# Designing a minibinder for protocatechuate 3,4-dioxygenase subunit alpha

Target sequence: MTTPSQTVGPFFGYALPYERGWELVPEDHAGAITVTGRVLDGAGEPVPDALLELWLGETGTRGALDRRGPGASGFGRCPTTPDGGYRFRTARPATPYLALLVFARGLLRPVMTRVYLEDVPDPLLDSLEPALRATLVARAEGTGTYRFDVRLQGEGETAFLEF

Starting binder sequence: GLEEYAEEFGELYEDYKEFYEKHEKAMEKAAKKVAKRVLETGEFSEETKAILEEAAREQGLEGNQKEEFVSFAAFKAKDIVDAAR

This is the structural model for those sequences.
Amino acid sequence: MTTPSQTVGPFFGYALPYERGWELVPEDHAGAITVTGRVLDGAGEPVPDALLELWLGETGTRGALDRRGPGASGFGRCPTTPDGGYRFRTARPATPYLALLVFARGLLRPVMTRVYLEDVPDPLLDSLEPALRATLVARAEGTGTYRFDVRLQGEGETAFLEF
Amino acid sequence: GLEEYAEEFGELYEDYKEFYEKHEKAMEKAAKKVAKRVLETGEFSEETKAILEEAAREQGLEGNQKEEFVSFAAFKAKDIVDAAR
């Protein structure tokens, strides 16, 4: 270290992503999918210092937050890179979507959204105006790979729910 | 936003909402303490992480709930620090 401080590191060592928390399933899990993307601000610039939490499917019981660690709970965490990028490896959900939370500077509270793997009939999607619907549907980029960008403000802002 | 569609998000949304509502004052208090320390030292560190973890333990939190508390409070602290600079 070049300073008296005992630790010098990015903010995210202190916002606590699990080691390999982006891996909800192991690399060799049959049928695993990958979700990747960037978090962007209102100017379309990458947001490095964001944290994403991904939930595989609906956890239909009270106490979802009591679940532990990746792999056992259908839960993953991934900080953004300096370029705003993130990734998750997960099993394919039984529902057409994954739940996603985003923490970022400038948000009063985290926001929640859904990552739809396909544009299909769905009670939420069917109730939204086309432009909002489009912000929730990932782009398939090949067998098992999906792109989902999160736009926190501005043109094309991702539709999300606040707490 | 999607607030009129909150019912579609089910129990996961409600778990997070209740958690944040229950612990928000403690998280904000911890965030202010951390922000003050960061403004004095110039950095987030293991010391500031320990402040957040202790505040979570004082709320009786462990596991993922502790991690959510710490993450929320850390982001609040970062906002306070960024606003002061």

The target is the alpha subunit of protocatechuate 3,4-dioxygenase from Planotetraspora, or possibly one domain of it. The 85-residue binder lies across helices, strands and loops, at a site that mixes nonpolar target residues (F11, W55, M112, L161) with charged ones (E53, R62, R109).

All structures and binding changes here come from computation, not experiment. Each mutant carries substitutions in the parent sequence, the best binder so far, and replaces it only if predicted to bind better.

## Helix 3 and the N-terminal region

Mutant 1 changes K to E at position 76 and D to N at position 79. In helix 3, K76 hydrogen-bonds to the target backbone at L108, while D79 does so at G106 and rests against target R105. Does this help or harm binding?

Prediction: It harms binding, so the parent stays. E76 has no lasting contact, and N79 bonds to the backbone of target L107 instead. Glutamate cannot donate a hydrogen bond as lysine does, which may contribute.

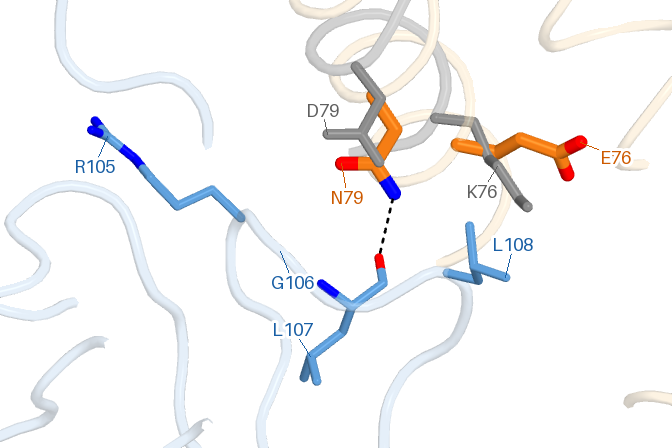
K to E at position 76 and D to N at position 79 near target R105, G106, L107 and L108, with old side chains gray, new ones orange and target residues blue. Here and below, any dashes link polar atoms that lie close in one sampled model; the discussion ignores those that don't recur across predictions.

Mutant 2 changes F to Y at position 9 and Y to M at position 20. Loop residue F9 touches target M112, T113, R114, L124 and L161; Y20, in helix 1, meets target P110 and F163. What is the net effect on binding?

Prediction: Essentially none, and the parent is kept. Y9 retains all those partners except L124, and M20 trades target P110 for R109. Both replacements probably preserve enough nonpolar surface.

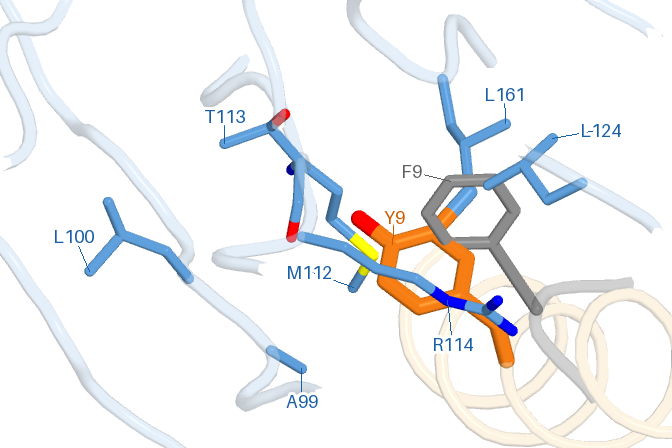
F to Y at position 9, beside target M112, R114, L124 and L161.

Mutant 3 changes F to M at position 44 and F to T at position 75. Loop residue F44 touches target F11 and Y14; binder F75, in helix 3, nestles among target F11, D49, A50, L51, F103 and A104. What affinity change is expected?

Prediction: A large decrease. M44 keeps only target F11, and T75 reaches only target F12. Threonine is probably too small and polar for the pocket, though either substitution could contribute.

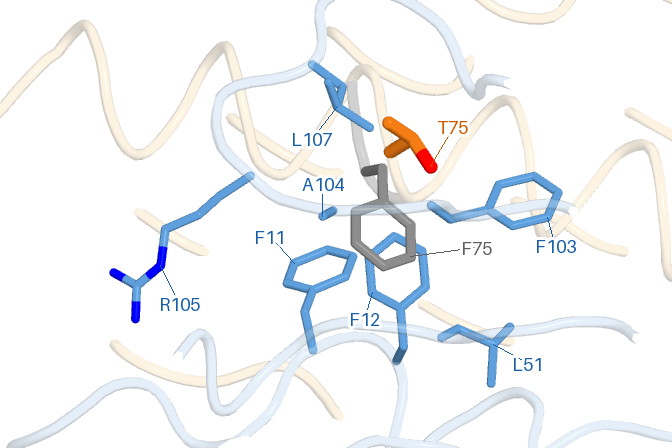
F to T at position 75, with target F11, F12, L51 and F103.

Mutant 4 changes F to L at position 9 and E to D at position 68. F9 covers the target strand from M112 to R114; E68, in helix 3, touches target L65 near the like-charged target E53. Is binding helped or harmed?

Prediction: It is greatly harmed. L9 keeps only target R114 and L161, D68 forms a salt bridge with target R68, and binder Y16 loses its hydrogen bond to target W55. The new charge pair apparently cannot offset the lost contacts.

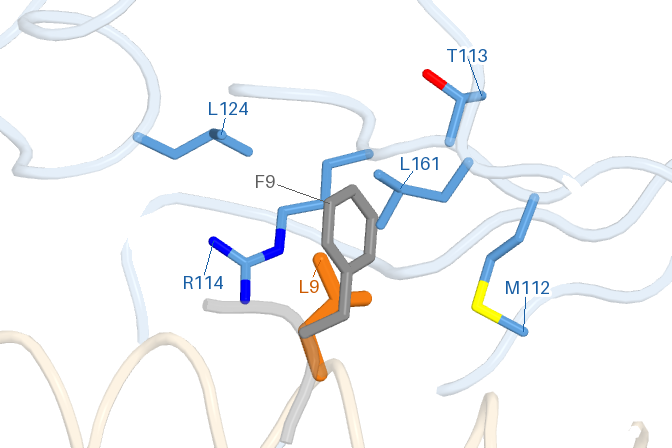
F to L at position 9, with target M112, T113, R114 and L161.

Mutant 5 changes L to M at position 2 and E to L at position 43, both in loops. L2 lies against target L128, A159, F160 and L161, pairing backbones with F160; E43 grazes target T7 and V8. What happens to binding overall?

Prediction: A net loss. M2 keeps the same contacts and L43 finds no stable partner, while binder E3 lets go of target L161 and E162. The substituted residues' own contacts do not explain the result.

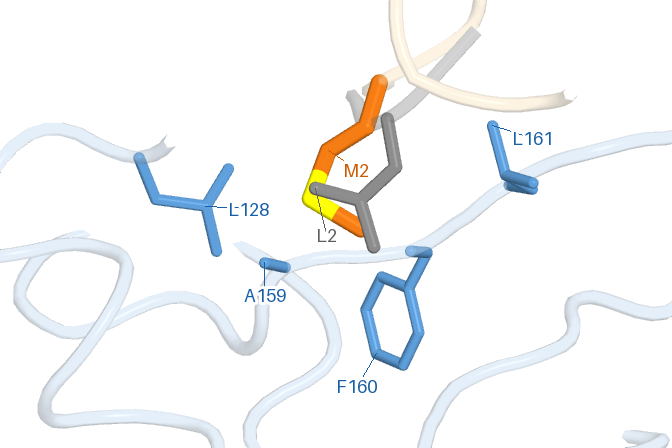
L to M at position 2, against target L128, A159, F160 and L161.

Mutant 6 changes G to S at position 1 and E to N at position 67. The terminal G1 brushes target F160, and E67, in helix 3, leans on target Y18. How is affinity expected to change?

Prediction: It increases, and this mutant becomes the parent sequence. S1 still brushes target F160, N67 lightly touches target P17, Y18 and R77, and binder Q65 gains a hydrogen bond to the backbone of target L65. These small shifts offer no clear cause.

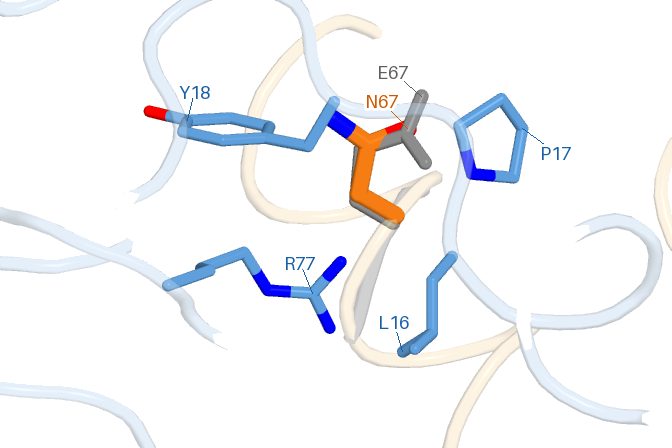
E to N at position 67, near target P17, Y18 and R77.

Mutant 7 changes Y to H at position 5 and L to W at position 52. Loop residue Y5 touches target L124, S127 and L128 and bonds to the S127 backbone; L52, in helix 2, has no regular partner. Does this help or harm?

Prediction: It harms binding severely. H5 keeps the same neighbours but bonds to the side chain of target S127. W52 reaches target F11 and A15, while binder A74 loses target F11 and binder F75 loses target D49. Tryptophan may be crowding helix 3.

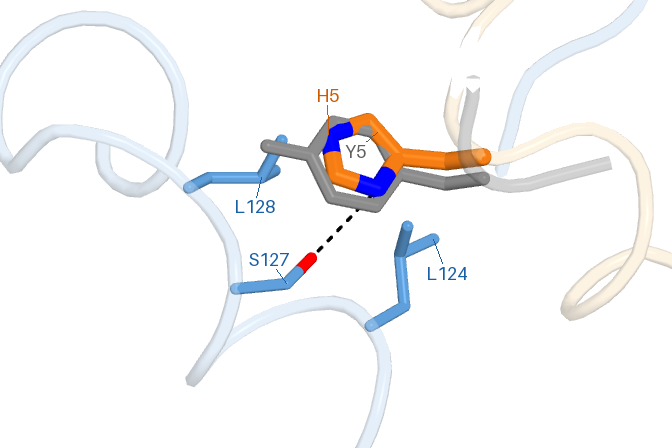
Y to H at position 5, beside target L124, S127 and L128.

## Helix 1 and the surface around target W55

Mutant 8 changes F to Y at position 9 and Y to V at position 16. F9 sits on the strand around target T113. Y16, in helix 1, hydrogen-bonds to target E53 and W55 and touches target W55, L65, L101, M112 and F163. What is the net effect?

Prediction: A net loss in binding. Y9 keeps its neighbours and adds a backbone hydrogen bond to target R114, but V16 touches only target F163 and the binder shifts. Valine is the likelier cause, since Y9 also appears in the neutral mutant 2.

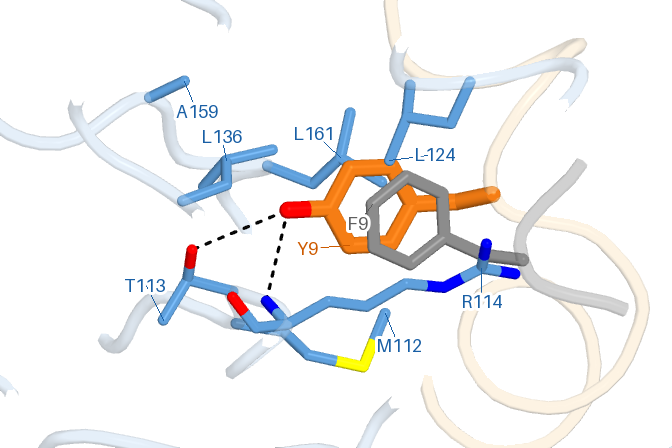
F to Y at position 9, among target M112, R114, L124 and L161.

Mutant 9 changes E to D at position 3 and Y to L at position 13. Loop residue E3 and helix 1 residue Y13 both touch target L161 and bond to the backbone of target E162; Y13 also meets target F163. What affinity change is expected?

Prediction: An increase, so both substitutions join the parent sequence. D3 loses target L161 but keeps its hydrogen bond, still near the like charge of target E162. L13 gives up its bond and contacts target M112, L161 and F163. Leucine plausibly suits this greasy patch, although neither substitution is tested alone.

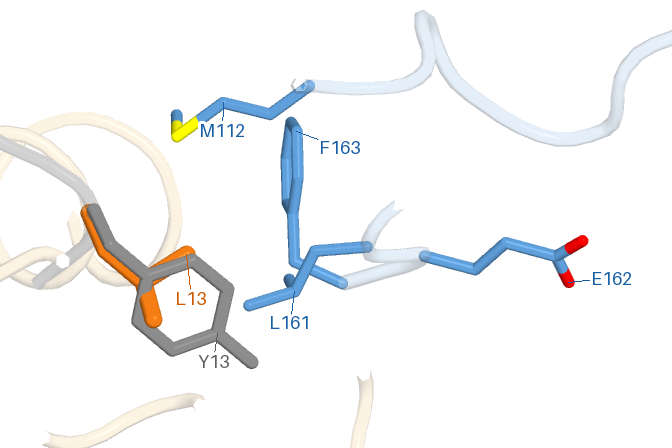
Y to L at position 13, with target M112, L161, E162 and F163.

Mutant 10 changes E to H at position 11 and E to Q at position 68. E11, in helix 1, touches target T61 and R62 and bonds to the R62 backbone; E68 sits near target E53. Is this helpful or harmful?

Prediction: Very harmful to binding. H11 bonds to the backbone of target G60, and Q68 bonds to target E53 and touches target L65. Binder D3 loses its hydrogen bond and binder Y20 loses target P110. The new contacts look reasonable, so the size of the loss is unexplained.

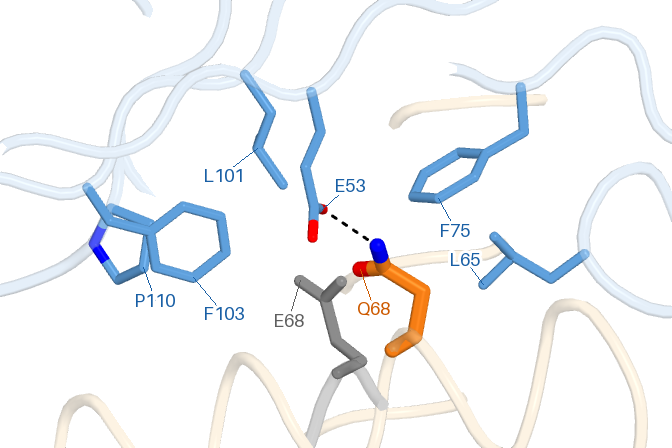
E to Q at position 68, near target E53, L65 and F103.

Mutant 11 changes L to Y at position 12 and Y to D at position 16. In helix 1, L12 touches target W55 and G60, while Y16 bonds to target E53 and W55 amid nonpolar neighbours. What happens to binding overall?

Prediction: A large net loss. The binder cannot be placed reliably, so its new contacts are unknown. Replacing a ring with a negative charge near target E53 is plausibly costly, and the bulkier Y12 may also fit poorly.

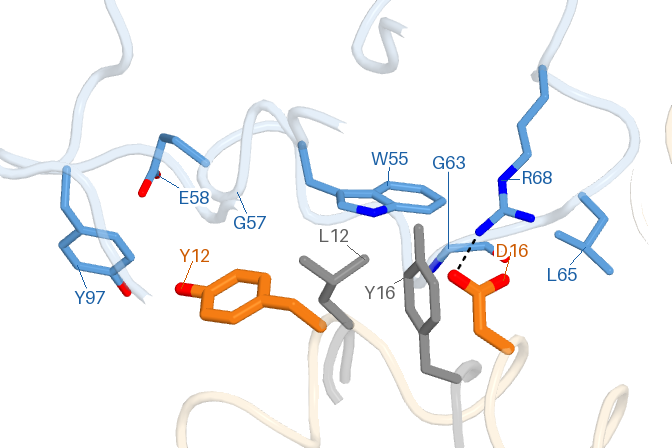
L to Y at position 12 and Y to D at position 16, with target W55, G63 and L65.

## Helix 3 and the surface around target F103

Mutant 12 changes F to L at both positions 72 and 75. F72 rests on target R109 and P110, and binder F75 occupies the pocket lined by target F11, L51 and F103. How is affinity expected to change?

Prediction: It falls sharply. No trustworthy binding arrangement emerges, so contacts cannot explain why. Because leucine is also nonpolar, ring size or shape probably matters at one or both positions.

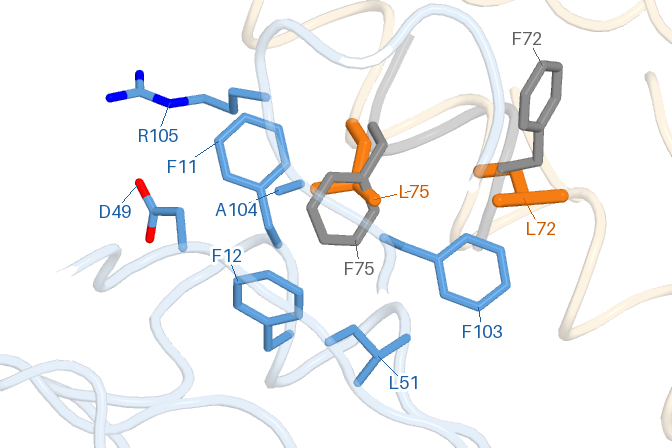
F to L at positions 72 and 75, with target F11, L51 and F103.

Mutant 13 changes S to A at position 71 and F to N at position 75. S71 touches target F103 and hydrogen-bonds to target R77 and the A15 backbone; binder F75 fills the adjacent pocket. Does this help or harm?

Prediction: It harms binding greatly. A71 touches only target L16, and N75 only target F12. Losing the serine hydroxyl and vacating the pocket could both contribute.

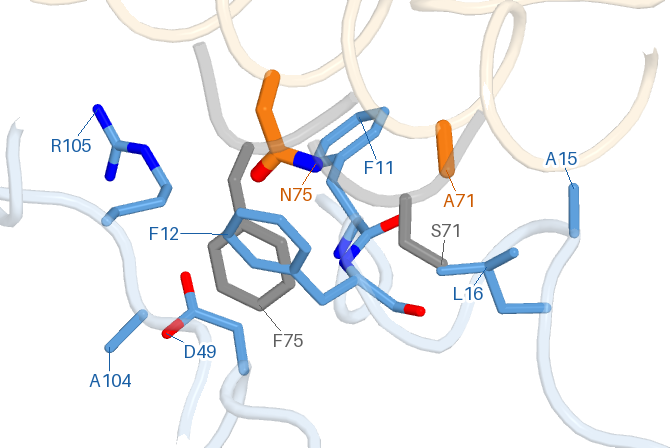
S to A at position 71 and F to N at position 75, near target F11, F12, A15 and L16.

## The target surfaces near R109 and L65

Mutant 14 changes E to Y at position 24 and L to K at position 52. E24, in helix 1, forms a salt bridge with target R109, and L52 skims target Y14. What is the net effect?

Prediction: A large net loss in binding. Y24 hardly reaches target R109, K52 bonds to the backbone of target Y14, and binder K76 releases target L107 and L108. The lost salt bridge is a plausible cause, but mutant 7 also alters position 52 and fares badly.

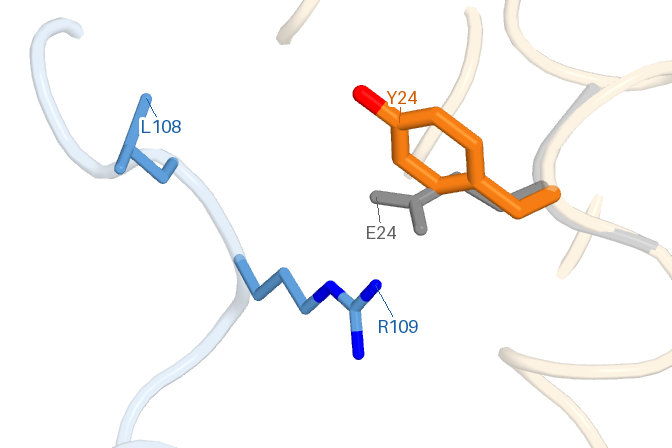
E to Y at position 24, beside target L108 and R109.

Mutant 15 changes E to D at position 14 and Q to Y at position 65. E14, in helix 1, grazes target R62; Q65, in helix 3, touches target L65 and hydrogen-bonds to target D66. What affinity change is expected?

Prediction: A large decrease. D14 has no persistent contact, Y65 lies against target D66 without the bond, and binder N64 loses target L65. Tyrosine may fit this spot less well than a flexible amide, though D14 could share the blame.

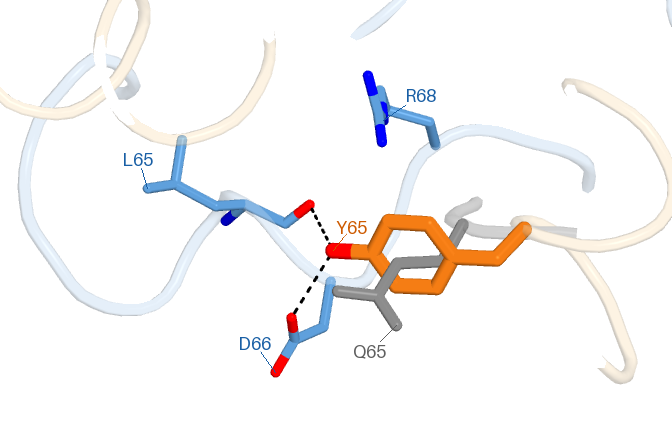
Q to Y at position 65, with target L65, D66 and R68.

Mutant 16 changes E to D at position 14 and F to W at position 19. In helix 1, E14 just reaches target R62 and F19 rests on target L65. Is binding helped or harmed?

Prediction: It is severely harmed. D14 again lacks a partner and W19 still meets target L65, but the binder shifts and its L2 loses target L128, A159 and the backbone bond to F160. The larger ring may cause the shift, or aspartate, shared with mutant 15, may destabilize helix 1.

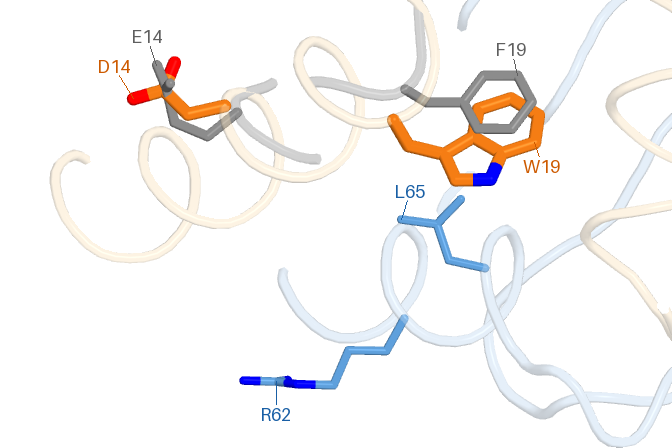
E to D at position 14 and F to W at position 19, near target R62 and L65.

## The whole interface

The best design is mutant 9, predicted to bind far better than the start. It carries G to S at position 1, E to D at position 3, Y to L at position 13 and E to N at position 67.

Final binder sequence: SLDEYAEEFGELLEDYKEFYEKHEKAMEKAAKKVAKRVLETGEFSEETKAILEEAAREQGLEGNQKNEFVSFAAFKAKDIVDAAR

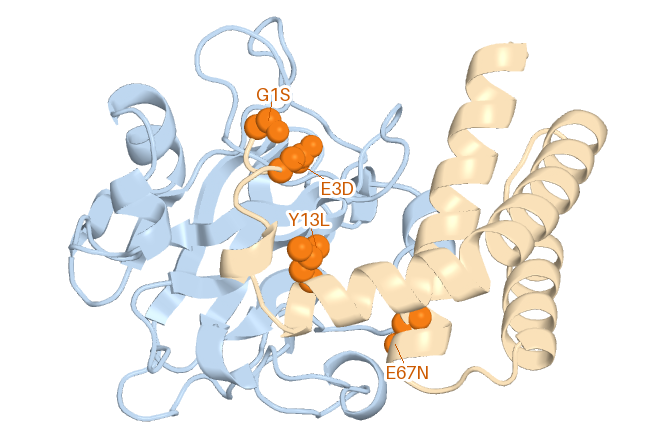
The final complex, with the target pale blue, the binder pale orange and side chains that differ from the start as orange spheres.

Because substitutions come in pairs, lessons about single positions are inferences. The predictions favor an aromatic core on the binder: phenylalanine at 75 beside target F11 and F103, tyrosine at 16 bonding to target E53 and W55, and phenylalanine or perhaps tyrosine at 9. Around it, they favor leucine at 2, 12 and 13 and phenylalanine at 19 and 72.

Among polar contacts, they favor keeping binder E24 with target R109, binder Q65 with target D66, binder S71 with target R77, and binder K76 and D79 along the target backbone from G106 to L108.

The predictions argue against shrinking the core rings, placing tryptophan or lysine at 52, shortening binder E14, or replacing binder E68 merely because it sits near a like charge. A new hydrogen bond or salt bridge is no guarantee of better predicted binding, especially when established contacts are lost elsewhere.